User: The target is a transcriptional activator, adenine-specific DNA methyltransferase, from Pseudomonadota.

Target sequence: MTAPILQHFIAQRPAGGFDMIMADPPWSFENWSQAGEAKNAKAQYACTSLNWIKDLPVSALAADNAVLWLWATNPMLREAIDVMDSWGFAFKTAGHWVKRTRHGKLAFGTGYILRSAGEPFLIGTRGAPRCARTVRSVVDGPIREHSRKPDEAFVAAEALLPHARRIELFSRQSRPGWESWGDEAGKFDPIDPKEAV

Starting nanobody: QVQLQESGGGLVQAGGSLRLSCAASGNISSFNILGWYRQAPGKEREFVAGIFFGDTKYADSVKGRFTISRDNAKNTVYLQMNSLKPEDTAVYYCAAGRWYDDEIYWGQGTQVTVSS

The structures and binding effects here, however plausible, are computed rather than measured.

The binder's F52 rests against target T48 and W52. Is the F52Q variant a stronger binder?

Expert: No, it is predicted to be far weaker. No reliable pose emerges, but this patch probably needs an aromatic ring. The starting design stays.

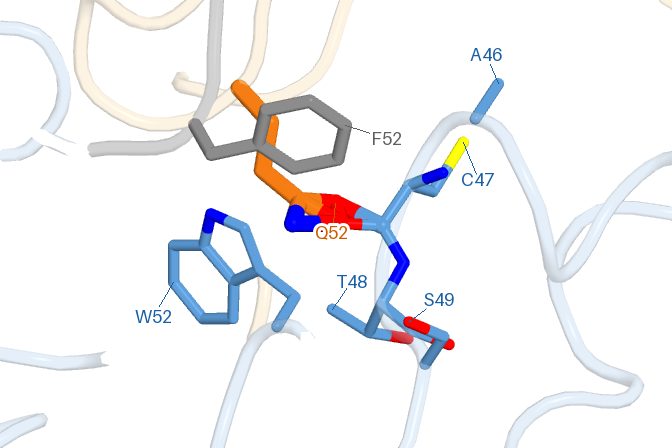
F52Q near target T48, S49 and W52, with the old side chain gray, the new one orange and target residues blue. In every panel, a dashed line is a polar contact in that particular model; the discussion ignores those that don't recur across predictions.

User: Binder Y100 lies against target R172. Should Y100G be considered a downgrade?

Expert: No, a predicted upgrade, making it the best design so far. G100 only grazes target S147 and R172, and binder D55 and D102 lose some packing, but binder W99 gains a hydrogen bond to the target's D24 backbone. Glycine may let CDR3 seat that tryptophan better.

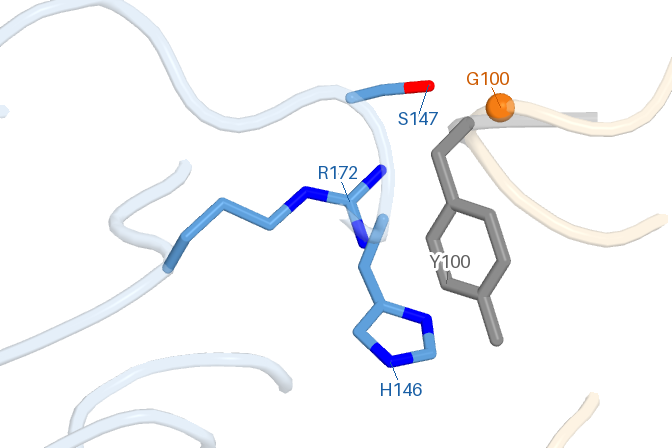
Y100G near target H146, S147 and R172.

User: Binder I33 now touches target F29 and Y45. How would you rate I33M?

Expert: Very harmful, by prediction. M33 meets target F29 and W32, the pose moves, and two hydrogen bonds vanish: binder R45 to target N40, and binder W99 to target D24. In this design, the longer side chain seems to displace its neighbors' contacts.

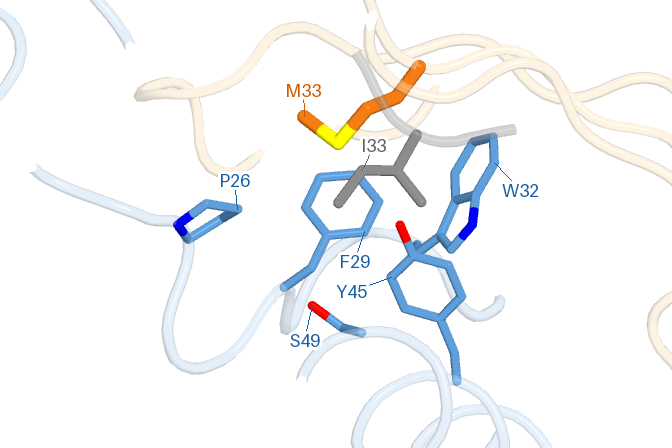
I33M among target F29, W32 and Y45.

User: Back on the best design so far, I33 touches target F29 and Y45, and K57 touches target W52. Does I33N with K57L hurt or help?

Expert: It is expected to hurt badly. L57 still meets target W52, N33 keeps only target Y45, and binder W99 loses its bond to target D24. A polar group among aromatics may be costly, though either mutation could be responsible.

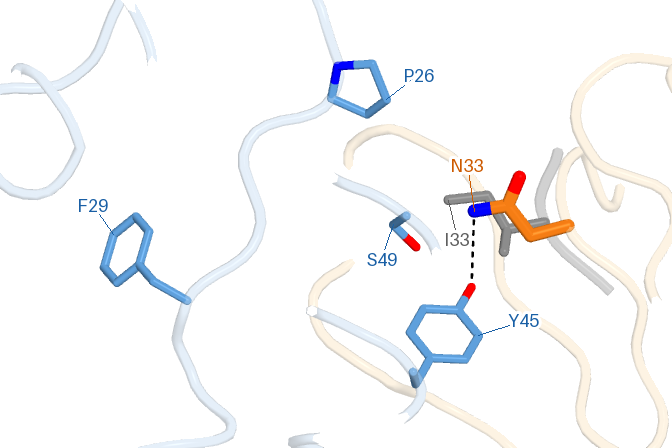
I33N near target P26, F29 and Y45.

User: Binder D55 touches target I5 and hydrogen-bonds to target W52, while binder D102 has no lasting contact. Is binding better with D55F and D102W?

Expert: No, it is modelled as much worse, with no dependable pose. Phenylalanine cannot keep the aspartate's hydrogen bond, and both mutations add bulk, but their effects cannot be separated.

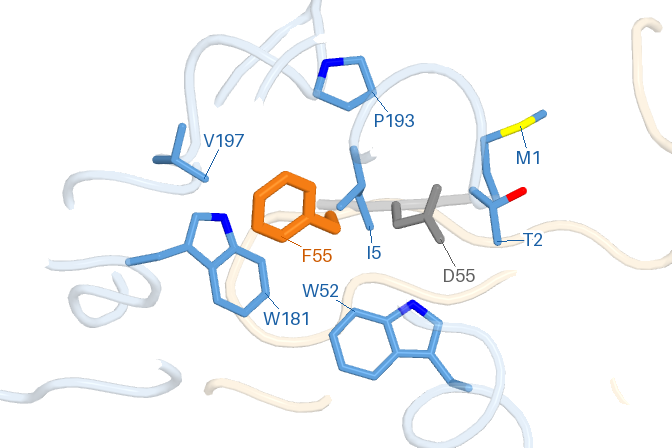
D55F near target T2, I5, W52 and W181.

User: Binder W99 sits against target D24, P26, F170 and R172, hydrogen-bonding to D24 and R172. How does W99F fare?

Expert: It fares worse in the predictions. F99 keeps those neighbors and adds target P25, but both hydrogen bonds go. Phenylalanine lacks the indole NH, and packing alone apparently cannot compensate.

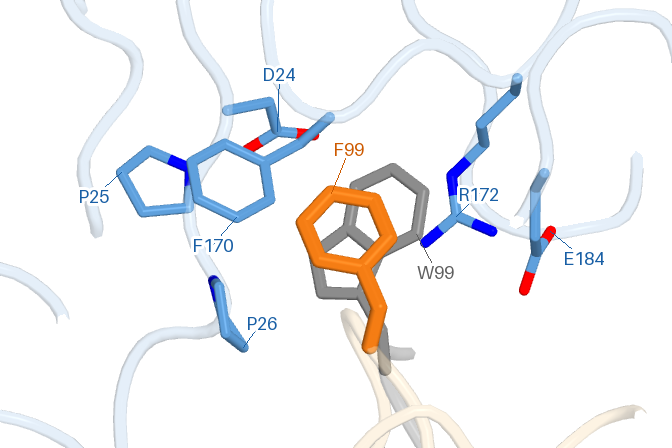
W99F among target D24, P25, P26, F170 and R172.

User: Binder F53 nestles among target P26, W52, F170 and D183. Is the F53A variant a stronger binder?

Expert: No, its computed binding is weaker. A53 reaches only target W52, while binder W99 trades target D24 and R172 for W52 and W181. The tryptophan seems to drift toward the vacated space.

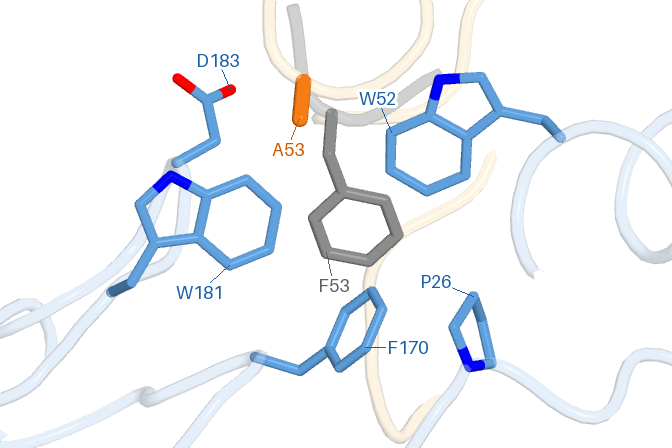
F53A among target P26, W52, F170 and D183.

User: Binder R98 only brushes target F29. Is R98K a downgrade from the best design so far?

Expert: Yes, a predicted downgrade. K98 has no stable target contact, and the backbone hydrogen bond between binder R45 and target N40 disappears. The local contacts do not explain why.

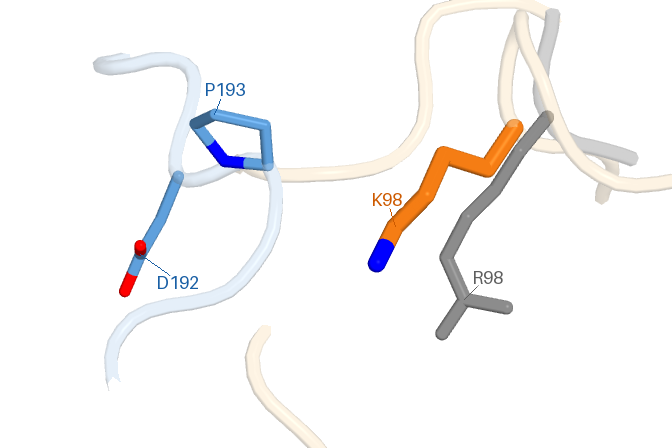
R98K with target D192 and P193.

User: Binder F53 contacts target P26, W52, F170 and D183, and binder D55 contacts target I5 and W52. Rate F53W with D55N.

Expert: Most likely very harmful, the predictions say. The binder finds no convincing placement. Tryptophan may be too large here, but losing the aspartate's charge could also matter.

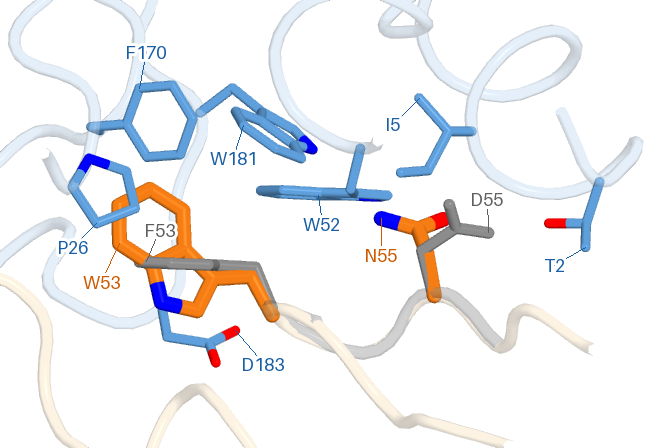
F53W and D55N laid onto the earlier design's pose, near target I5, P26, W52 and F170.

User: Binder N32 skims target D183 and E184, and binder T56 skims target T2. Does N32I with T56I hurt or help?

Expert: It hurts predicted binding severely, and the pose becomes uncertain. Such faint contacts explain little. Either polar residue might be supporting its loop's shape.

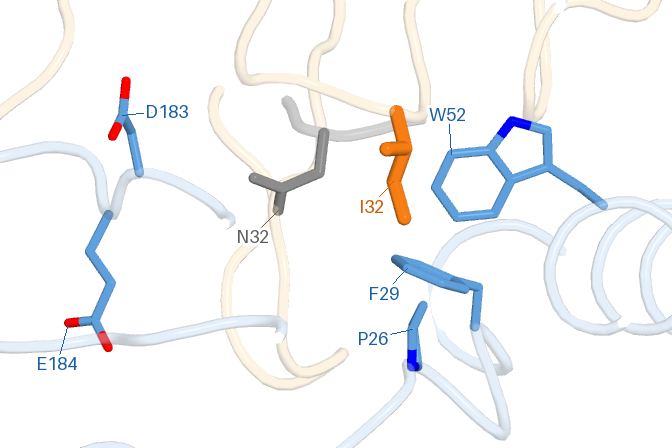
N32I near target P26, F29, D183 and E184.

User: Binder G100 lightly touches target S147 and R172. Does the nanobody bind better with G100S?

Expert: No, it is expected to bind worse. S100 gains packing and a backbone hydrogen bond with target R172, and binder D102 bonds to target S147. However, the pose shifts, and binder Y37, R45 and F53 lose contacts with target Q44, N40 and P26, respectively. Those losses probably outweigh the gains.

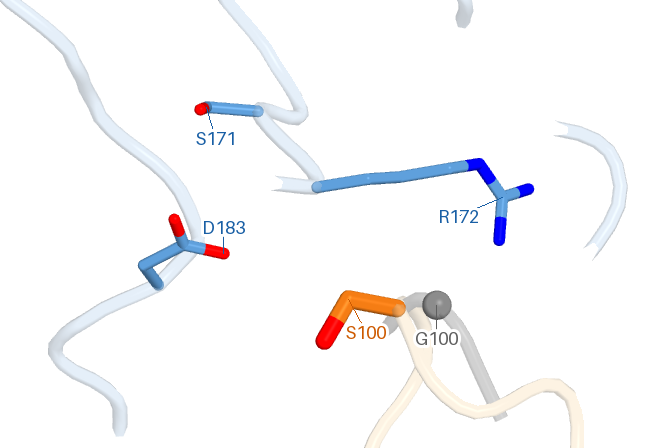
G100S near target S171, R172 and D183, with the old binder laid onto the new pose.

User: Binder F52 lies against target T48, S49 and W52. How does F52Y fare?

Expert: It fares better in the predictions and becomes the best design so far. The pose adjusts, and Y52 keeps those contacts while hydrogen-bonding to target T48. The hydroxyl likely adds a polar anchor without sacrificing the ring.

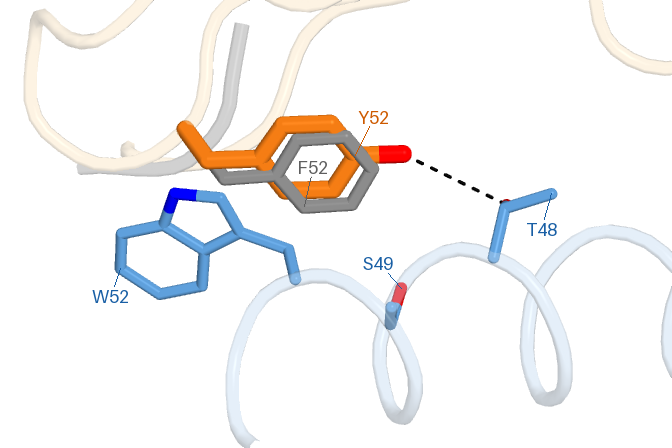
F52Y beside target T48, S49 and W52.

User: Binder W99 still contacts target D24, P26, F170 and R172. Is the W99A variant a stronger binder?

Expert: No, it is predicted to be weaker. A99 retains only the backbone hydrogen bond to target R172, and a changed pose puts binder D102 near the similarly charged target E30. With the rest of the loop unchanged, nothing seems to make up for the missing indole.

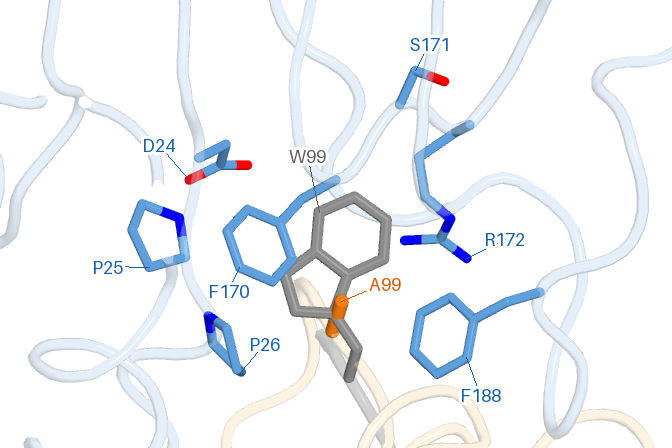
W99A among target D24, P26, F170 and R172.

User: Binder I33 now touches target P26 and Y45, while binder I51 has no regular target partner. Is I33M with I51L a downgrade?

Expert: No, a computed upgrade, and the pair joins the best design so far. M33 contacts target P26, S49 and W52, while L51 stays off the interface. Binder Y52 leaves target S49, and binder K57 loses a salt bridge to target D55. Since I33M alone does badly before F52Y, its fit probably depends on binder Y52, L51 or both.

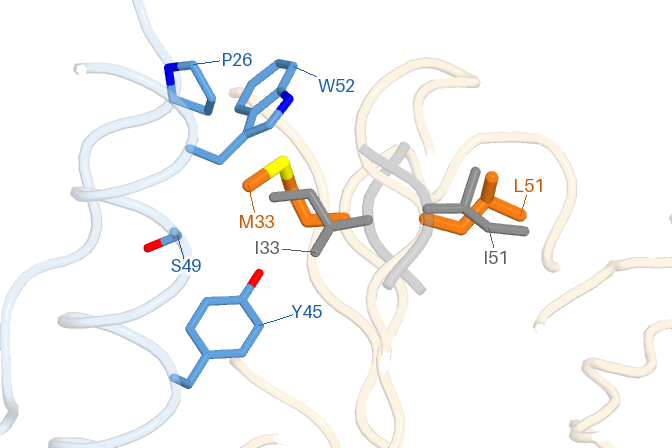
I33M and I51L with target P26, Y45, S49 and W52.

User: Binder N32 sits just within reach of target D183 and E184. Rate N32D.

Expert: Very harmful to modelled binding. D32 holds no steady contact, and binder M33 loses target S49 and W52, although the binder's K57 salt bridge returns. Repulsion from the two target acids is a plausible cause.

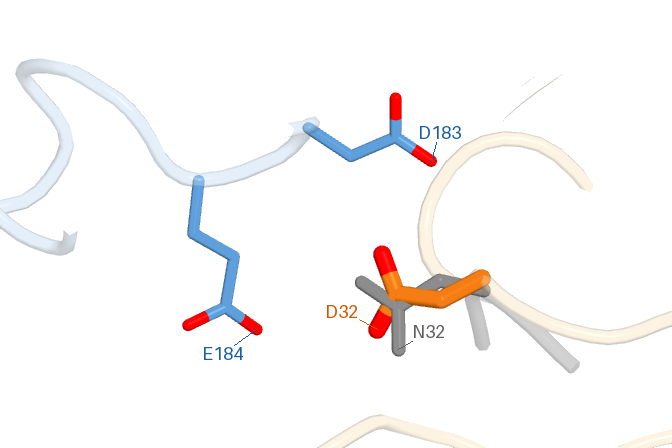
N32D near target D183 and E184.

User: Binder R98 has no persistent contact, while binder W99 touches target D24, P26 and R172. Does R98G with W99A hurt or help?

Expert: Neither: predicted binding is about the same, so the best design so far stays. G98 grazes target P26, Y45 and R172, and A99 grazes only R172. Binder M33 gains a backbone hydrogen bond to target Y45, and binder F53 and A95 gain packing with target W181 and Y45, respectively. These may offset the lost indole, whether because of G98 or the earlier I33M and I51L.

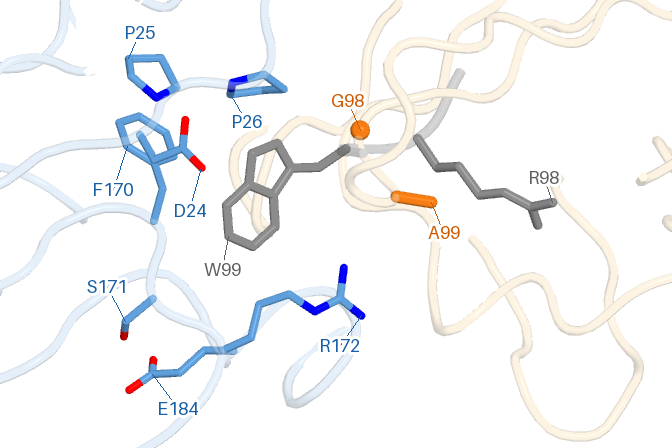
W99A and R98G near target D24, P26, F170 and R172.

User: Which design is best overall, and what does this target want?

Expert: The best carries I33M, I51L, F52Y and Y100G. It is predicted to bind far better than the start, with a confidently modelled interface.

Its sequence: QVQLQESGGGLVQAGGSLRLSCAASGNISSFNMLGWYRQAPGKEREFVAGLYFGDTKYADSVKGRFTISRDNAKNTVYLQMNSLKPEDTAVYYCAAGRWGDDEIYWGQGTQVTVSS

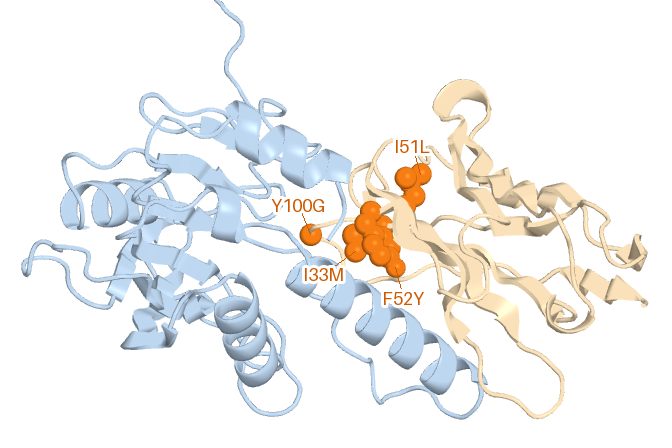
The final complex, with the target pale blue, the binder pale orange and side chains that differ from the start as orange spheres.

The predictions favor aromatics at binder positions 52 and 53: tyrosine to bond with target T48, and phenylalanine to fill the space among target P26, W52 and F170. In CDR3 they favor glycine at 100 and tryptophan at 99, bonded to the target's D24 backbone, though one rearranged variant does about as well without the tryptophan. Methionine suits binder position 33 when Y52 and L51 accompany it.

Around these, binder Y37, F47, I104 and W106 cover the target's A41 to T48 stretch, while binder Q39, R45 and D55 hydrogen-bond to target E37, N40 and W52, respectively.

In the binder, the predictions disfavor removing the rings at 52 or 53, an acid at 32, lysine at 98, shrinking 99 alone, and serine or tyrosine at 100.